# Side-chain swaps in a minibinder for an SMI1/KNR4 family protein

The target, an SMI1/KNR4 family protein: MSIKEFLDNYKNSFDKRSKAFIEECISYGMTEKEAKRYAKQKIFPGSIVDKIPTLDTSIYQTVTPQLKDRFLYAGSWKEIGETFLSIDAMIKLANKPKFKKWVKSMRENWEDSAPWIYLDKQLSVISVMSEDEGDYTLAVWNNPVEPEIWRYSGQSEQKFKDLLGWLNWLNGN

The starting minibinder, 66 residues long: MKTEVSNKKTGIEPSYERAPDDPDTLIFTFTLPDGKEKILTRKPPFNDREALDFAKVIAEEIEKKL

Modelled complex:
């Protein structure tokens, strides 16, 4: 299954996914208006991308086929608890003091995490779940065919072979 | 297995787990600042990412009502 096919499926499933989310919020006692604020999707126009910024923002990695297709599909993508970052947002986030503190903390305190193992030029931040909670998804440029994708949420680390593996997991597979 | 949910925006500590004998049943535990717990048992069609998002939303709603 291609990146476009996965993203089409993920896009088209939004109404079902958001309906279930809204219904559970309402059953807890939220108003429909309040619950709907948490279930919004914004997909921004894609473009052809040749280079991917790293955490060392003077250094770029050559785009790989799956990442090229991801950016061709959408420049950025915002929905419940997940923001697929635009190229500009990746650069801006990599330069933010709060994100740099997170990277430093991971390098100092989490043996075998991606920031501990790899240099800034070998890492890209591609998605954010929460800046306040330190919940980020990184591309790890340890494979010339496709980078691995490592997702961090709290004390949890999840590793995916490539972008397709991560998107498949986002789809509930 | 119990999954702790990171939520630094509130004083509520959320977690969830799937019931051992019914993995479609989610048990959410919200620990209040005074140490008391609120438990919410639901059977939504959520994957783990959606469960984490829901726990964070409900923790914020609980804090508003304190």
């Amino acid at each position: 299954m291609s990146i476009k096919e996965f993203l089409d499926n993920y896009k088209n499933s939004f109404d079902k996914r958001s309906k279930a989310f809204i219904e559970e919020c309402i059953s807890y006692g939220m108003t429909e208006k309040e619950a709907k604020r948490y279930a919004k999707q914004k997909i921004f126009p894609g473009s052809i991308v040749d280079k991917i910024p790293t955490l060392d923002t003077s250094i770029y990695q050559t785009v790989t086929p799956q990442l090229k297709d991801r950016f061709l599909y959408a420049g950025s993508w915002k929905e419940i608890g997940e923001t697929f970052l635009s190229i500009d947002a990746m650069i801006k986030l990599a330069n933010k003091p709060k994100f740099k503190k997170w990277v430093k903390s991971m390098r100092e305190n989490w043996e075998d995490s991606a920031p501990w193992i790899y240099l800034d030029k070998q890492l890209s931040v591609i998605s954010v779940m929460s800046e306040d909670e330190g919940d980020y998804t990184l591309a790890v440029w340890n494979n010339p065919v496709e980078p691995e994708i490592w997702r961090y949420s709290g004390q949890s680390e999840q590793k995916f072979k490539d972008l397709l593996g991560w998107l498949n997991w986002l789809n509930g597979n | 297995m119990k999954t702790e949910v990171s939520n630094k925006k509130t004083g509520i500590e959320p977690s969830y787990e799937r019931a051992p004998d019914d993995p479609d049943t989610l048990i959410f535990t919200f620990t209040l600042p005074d140490g008391k717990e609120k438990i919410l048992t639901r059977k939504p069609p959520f994957n783990d990412r959606e469960a984490l998002d829901f726990a964070k939303v409900i923790a914020e709603e609980i804090e508003k009502k304190l």

The site included a largely hydrophobic helical patch formed by target Ala20, Phe21, Cys25 and Tyr28, with acidic Glu24 among them. The binder covered it with its fourth strand, its helix and the intervening loop. It also reached an acidic target stretch at Asp132, Glu133 and Asp135, and the target's C-terminal region around Trp169 and Leu170.

All structures and effects on binding described here were computed by structure prediction, not measured at the bench. Each candidate was made from, and compared with, the best design so far, called the parent.

## 1. F46L and E60F

The swaps F46L and E60F gave a predicted loss of binding. In the parent, binder loop residue Phe46 lay against target Ala20, Phe21 and Glu24, while Glu60 on the binder helix only grazed target Tyr38. The candidate had no reliable pose and was dropped. Leucine may have covered the patch less fully than an aromatic ring, but neither swap was tested alone.

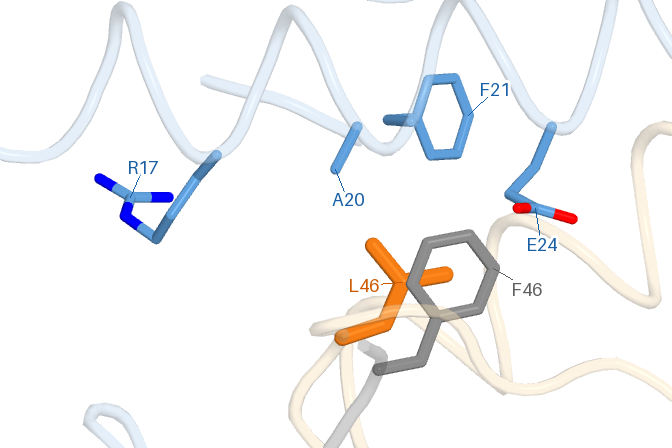
F46L beside target Ala20, Phe21 and Glu24, with the old side chain gray, the new one orange and target residues blue. These views use one predicted model apiece and draw its polar contacts as dashes; the text follows the consensus of the predictions, so the two can differ.

## 2. R42Q

R42Q was predicted to impair binding. Arg42, on the binder's fourth strand, had formed a salt bridge with target Glu24. Glutamine can donate hydrogen bonds but has no positive charge, so losing that pairing was a plausible cause. The candidate could not be placed with confidence, and arginine stayed.

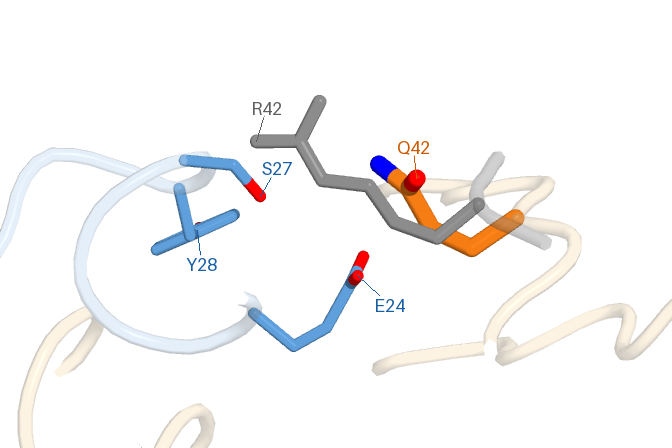
R42Q near target Glu24, Ser27 and Tyr28.

## 3. P44K and F54Q

Predicted affinity decreased with P44K and F54Q. Binder loop residue Pro44 had rested on target Glu24, and binder helix residue Phe54 on target Phe21, Glu24 and Cys25. Replacing proline can loosen a loop, while glutamine is a polar substitute for a hydrophobic ring. Either might explain the uncertain pose, and neither was kept.

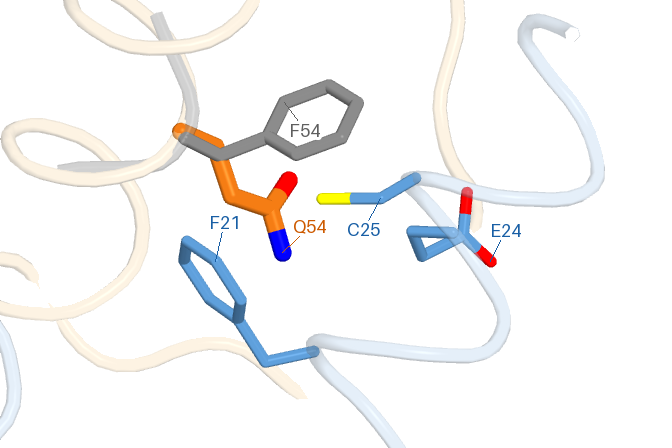
F54Q laid onto the parent's pose, with target Phe21, Glu24 and Cys25.

## 4. R42H

R42H led to a predicted loss and was set aside. Histidine is shorter than arginine and mostly uncharged at neutral pH, so it probably could not sustain the salt bridge from binder position 42 to target Glu24. No dependable pose emerged to confirm this.

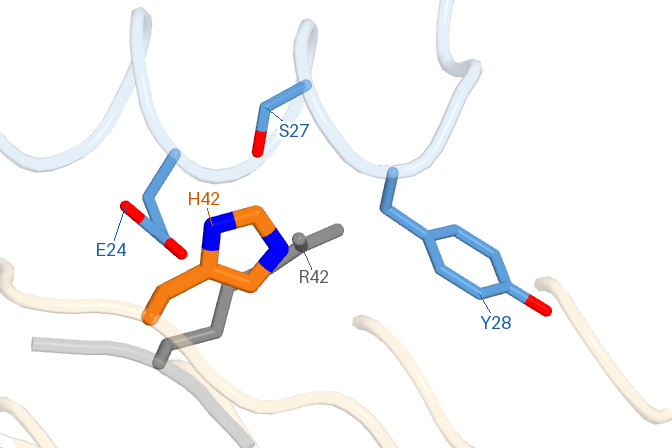
R42H alongside target Glu24, Ser27 and Tyr28.

## 5. R42Q and I58M

Together, R42Q and I58M were predicted to impair binding, so the parent remained. Binder helix residue Ile58 had packed against target Tyr28, but methionine's placement was uncertain, like that of the whole candidate. Because R42Q had been unfavorable alone, the result showed only that this flexible side chain did not rescue it.

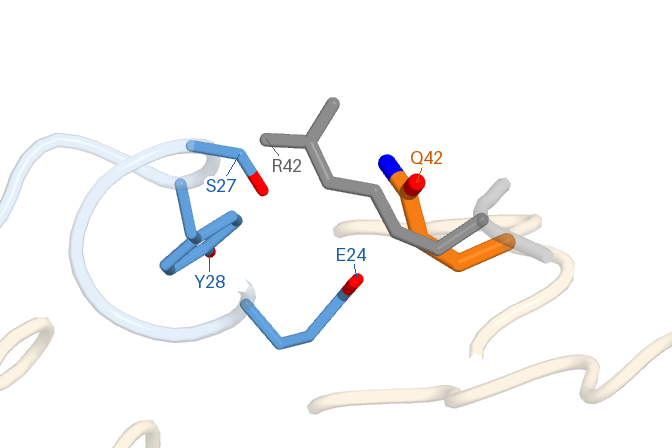
The R42Q swap of this pair, with target Glu24, Ser27 and Tyr28.

## 6. R49W and E61D

With R49W and E61D, both in the binder helix, predicted affinity decreased. Binder Arg49 had hydrogen-bonded to target Tyr10 and the Ile80 backbone and touched Trp169 and Leu170, although it lay near the like charge of target Arg17. Binder Glu61 had leaned on target Met30. A rigid indole might have crowded its site, or the shorter aspartate lost packing. No trustworthy pose distinguished these possibilities, and both swaps were discarded.

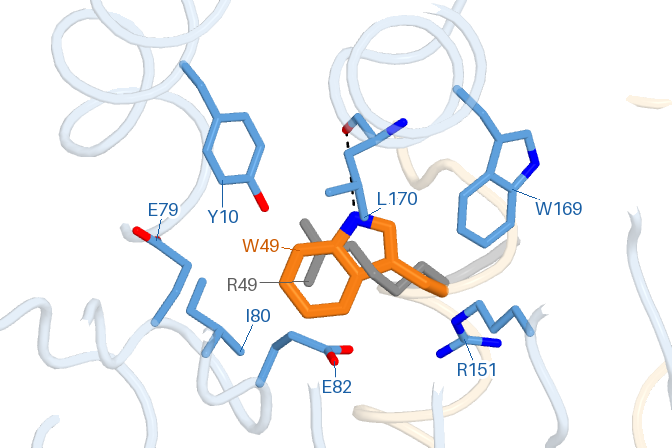
R49W among target Tyr10, Ile80, Trp169 and Leu170.

## 7. N7Y and F46N

A predicted loss followed the loop swaps N7Y and F46N. Binder Asn7 had hydrogen-bonded through its backbone to target Glu133, while binder Phe46 had covered the patch around target Phe21. The candidate lacked a credible pose and was dropped. As in candidate 1, removing the ring was a reasonable suspect, though its effect was not isolated.

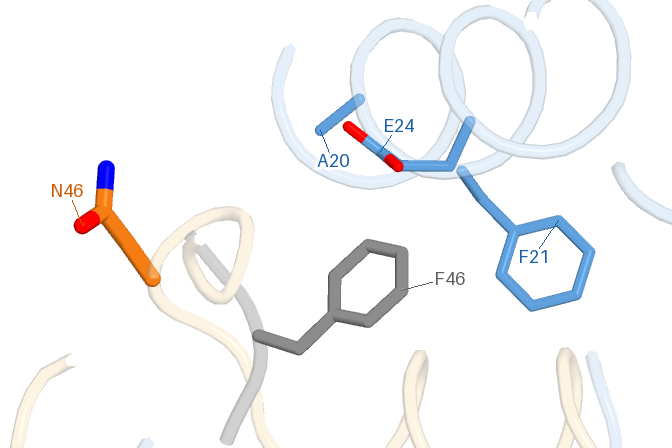
F46N superimposed on the parent's pose, with target Ala20, Phe21 and Glu24.

## 8. N7H

N7H left predicted affinity essentially unchanged. Binder His7 kept the hydrogen bond to target Glu133, consistent with a bond made by the backbone rather than the side chain. Nearby, binder Lys9 lost its packing and salt bridge with target Asp132 at no evident net cost. The parent was retained.

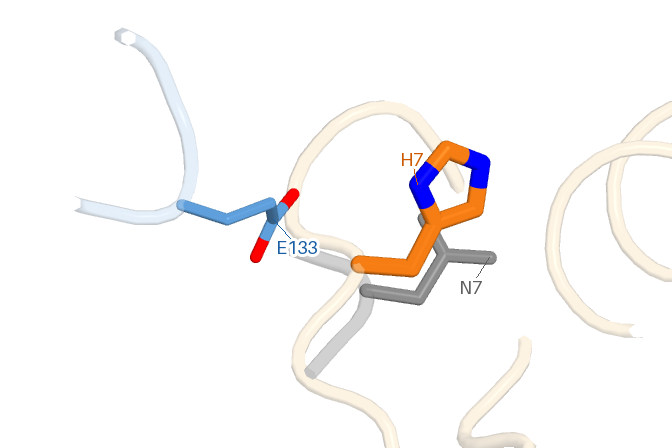
N7H next to target Glu133.

## 9. T3I and D48N

T3I and D48N produced a large predicted gain. Neither binder position had made steady contact before. Now Ile3, on the binder's first strand, packed against target Trp169. Asn48, on the binder helix, also touched that ring and hydrogen-bonded to the target backbone at Trp169 and Gly172, while its own backbone bonded to that of target Leu170 and Gly172. Binder Arg18 and Asp24 picked up contacts with target Asn173.

Isoleucine suits an aromatic surface, and an amide can donate hydrogen bonds to backbone carbonyls where aspartate cannot, so both swaps may have contributed. This candidate became the parent.

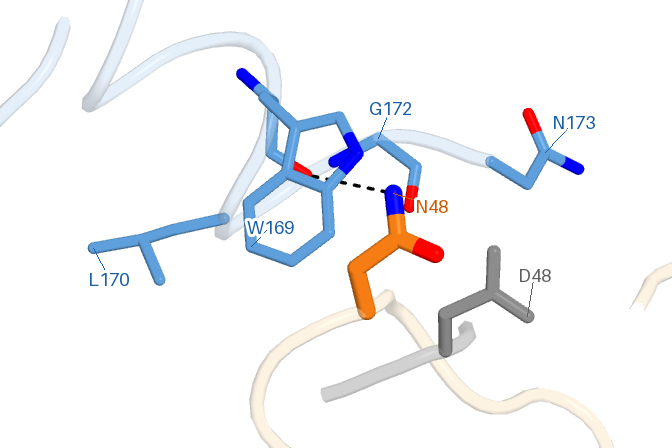
D48N with target Trp169, Leu170, Gly172 and Asn173.

## 10. N47V and R49W

Predicted affinity decreased sharply with N47V and R49W. Binder loop residue Asn47 had hydrogen-bonded to target Asn171, which a valine side chain cannot do. In this parent, binder Arg49 also formed a salt bridge with target Glu79. Lost polar contacts or tryptophan's bulk could explain why no reliable pose was found. Neither swap was kept.

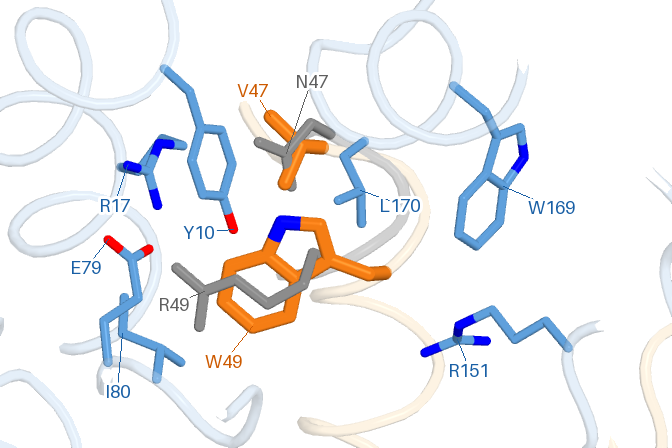
R49W and N47V near target Tyr10, Glu79, Ile80 and Leu170.

## 11. R42K and L52S

R42K and L52S were predicted to improve binding, and both were carried forward. Binder Lys42 preserved the positive charge, though here it lay against target Tyr28 instead of pairing with Glu24. On the binder helix, Leu52 had packed against target Met129, Arg151 and Trp169, whereas Ser52 only brushed the latter two. Binder Lys8 gained a hydrogen bond to the target Glu133 backbone. Serine may have eased crowding, but the contacts did not clearly explain the result.

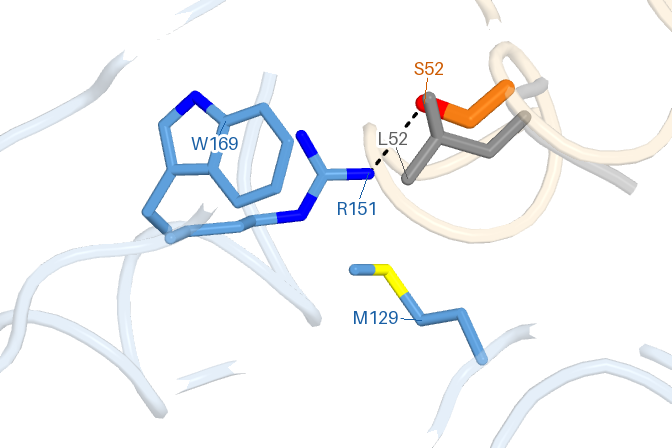
L52S facing target Met129, Arg151 and Trp169.

## 12. K65R

K65R made no appreciable difference to predicted binding. Lys65, near the end of the binder helix, had no steady partner, while arginine reached the backbone of target Tyr28 with a hydrogen bond. Such a peripheral bond may offer little over bonding to water. Lysine stayed.

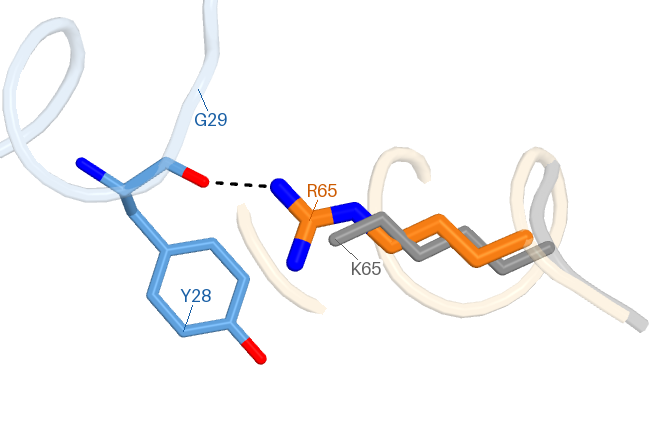
K65R beside target Tyr28 and Gly29.

## 13. R49A

Predicted affinity increased with R49A, making this candidate the parent. Alanine gave up the salt bridge to target Glu79 and the hydrogen bonds to Tyr10 and Ile80, but kept the backbone bond to target Leu170. Elsewhere, binder Glu4 gained hydrogen bonds with target Ser153 and Gln155, and binder Ser6 with target Asp135, while binder Asn7 lost its bond to target Glu133. A small side chain perhaps let the binder settle more comfortably, outweighing arginine's local contacts.

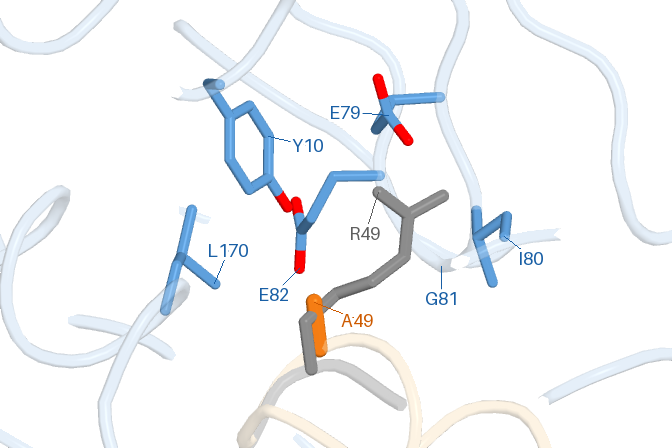
R49A amid target Tyr10, Glu79, Ile80 and Leu170.

## 14. R18H

R18H caused a large predicted loss and was discarded. On the binder's second strand, histidine touched target Asn173 just as arginine had, although binder Ile3 lost contact with target Gln158. These modest changes did not account for the size of the effect.

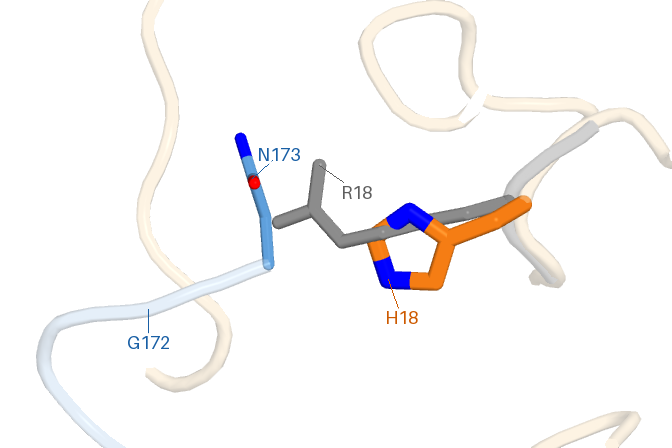
R18H near target Gly172 and Asn173.

## 15. K42T and N48D

K42T and N48D were predicted to impair binding severely. In the current parent, binder Lys42 formed a salt bridge with target Glu24, and binder Asn48 held the target's C-terminal backbone. The candidate adopted a different pose, with binder Thr42 against target Phe21 and binder Asp48 lacking any steady contact. Either loss could have driven the shift, and the parent was kept.

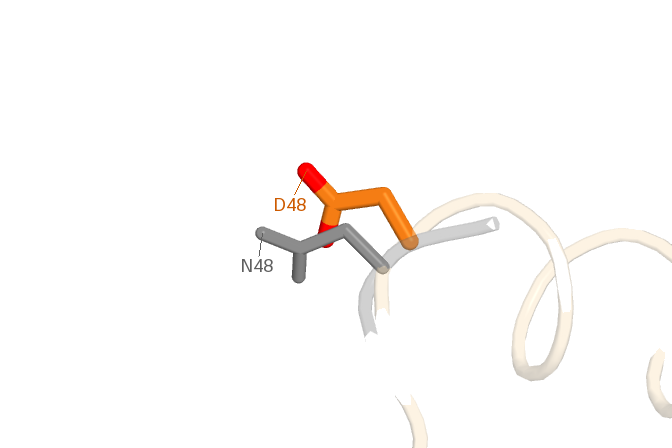
N48D with the parent laid onto the candidate's pose and no target residue near enough to draw.

## 16. N48D and D53S

A steep predicted loss accompanied N48D and D53S, and neither was adopted. Binder Asp48 still touched target Trp169 but lacked the amide's hydrogen bonds to the Trp169 and Gly172 backbone. Further along the binder helix, Ser53 kept contact with target Phe21 but no longer reached Ile80 or Gly81. Binder Ile3 also left target Gln158 and Trp169. With candidates 9 and 15, this pointed to a role for the amide, although position 48 was never changed alone.

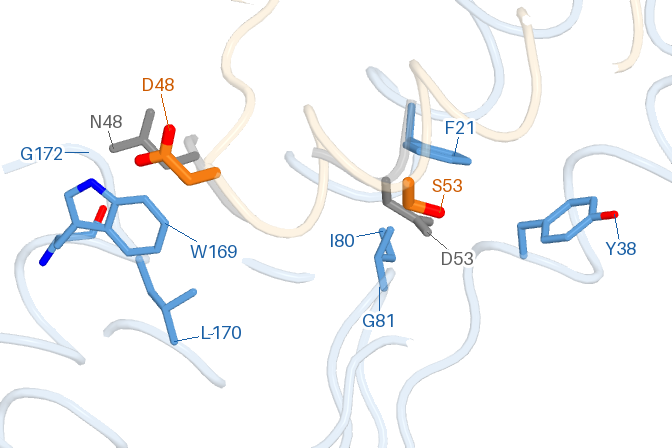
N48D and D53S with target Phe21, Ile80, Gly81, Trp169 and Gly172.

## 17. V5W and K65M

V5W and K65M greatly decreased predicted affinity. Val5, on the binder's first strand, had packed against target Met129, and binder Lys65 in this parent hydrogen-bonded to the target Tyr28 backbone. Tryptophan may have been too large for valine's space, and methionine could not donate that bond. The pose was too uncertain to assign a cause, and the parent stood.

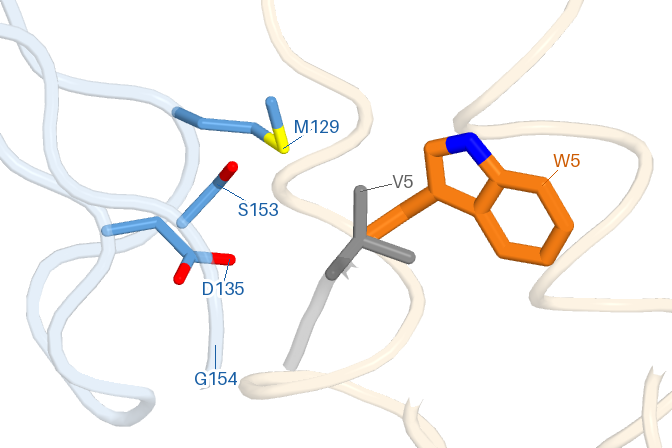
V5W overlaid on the parent's pose, with target Met129, Asp135, Ser153 and Gly154.

## 18. E50R

E50R was predicted to impair binding strongly. Glu50, on the binder helix, had formed a salt bridge with target Arg17 while packing against target Phe21 and Ile80. Reversing the charge probably turned attraction into repulsion, though the candidate could not be positioned reliably. Glutamate was retained.

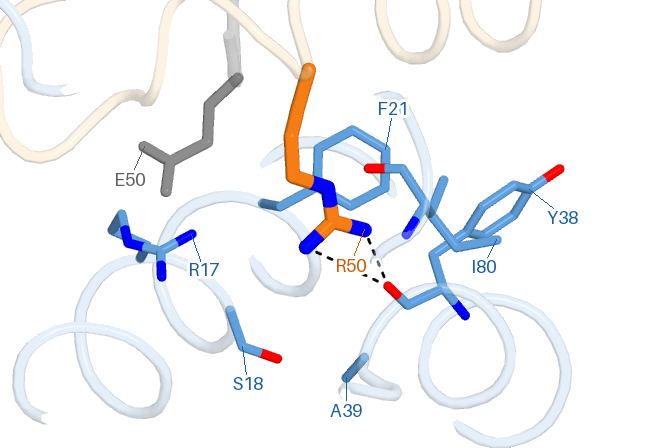
E50R among target Arg17, Phe21, Tyr38 and Ile80.

## 19. A49E and I62Y

The helix swaps A49E and I62Y brought a large predicted loss and were not kept. Binder Glu49 pressed against target Glu82, putting negative charges together. Binder Tyr62 scarcely reached target Tyr28, against which isoleucine had packed, and binder Glu4 lost its hold on target Ser153 and Gln155. Repulsion, poorer packing or both may have been responsible.

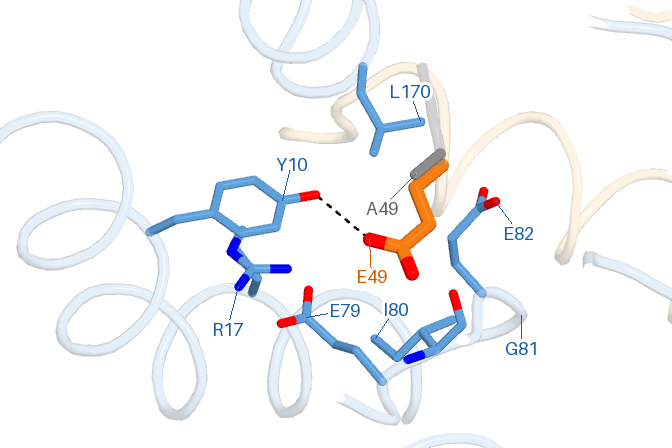
A49E near target Glu79, Glu82 and Leu170.

## The final design and the target's preferences

The best design overall was candidate 13: MKIEVSNKKTGIEPSYERAPDDPDTLIFTFTLPDGKEKILTKKPPFNNAEASDFAKVIAEEIEKKL

It carried T3I, R42K, D48N, R49A and L52S. Together these gave a large predicted gain over the starting design and a confidently modelled interface.

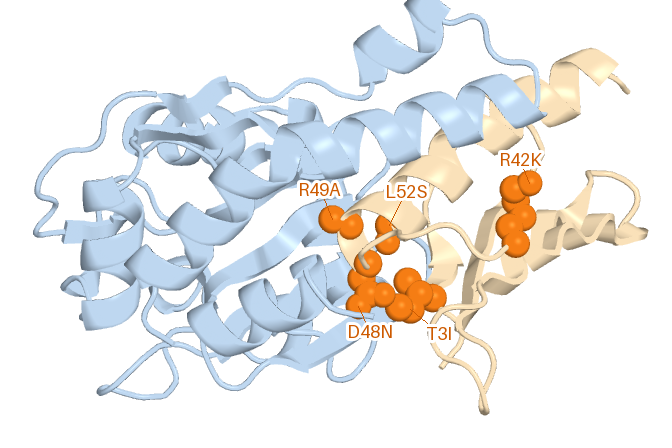
The final complex, with the target pale blue, the binder pale orange and side chains changed from the start as orange spheres.

The predictions favored hydrophobic cover for the target's helical patch. Binder Phe46 and Phe54 lay over the surface formed by target Phe21, Glu24 and Cys25, while binder Leu40, Ile58 and Ile62 met target Tyr28. Complementary charges flanked this cover: lysine or arginine at binder position 42 for target Glu24, and glutamate at binder position 50 for target Arg17.

At the target's C-terminal region, the favored arrangement combined the binder's hydrophobic Ile3, the hydrogen-bonding amides of its Asn47 and Asn48, and its Arg18. Small side chains suited the neighboring binder positions, with alanine at 49 supported by a single swap and serine at 52 only as part of a pair.

The predictions argued most directly against removing the charge at binder position 42, reversing it at 50, or placing histidine at 18. Paired swaps also cautioned against losing the binder's aromatic rings at 46 and 54, and against aspartate at 48, tryptophan at 5, and bulky or acidic side chains at 49.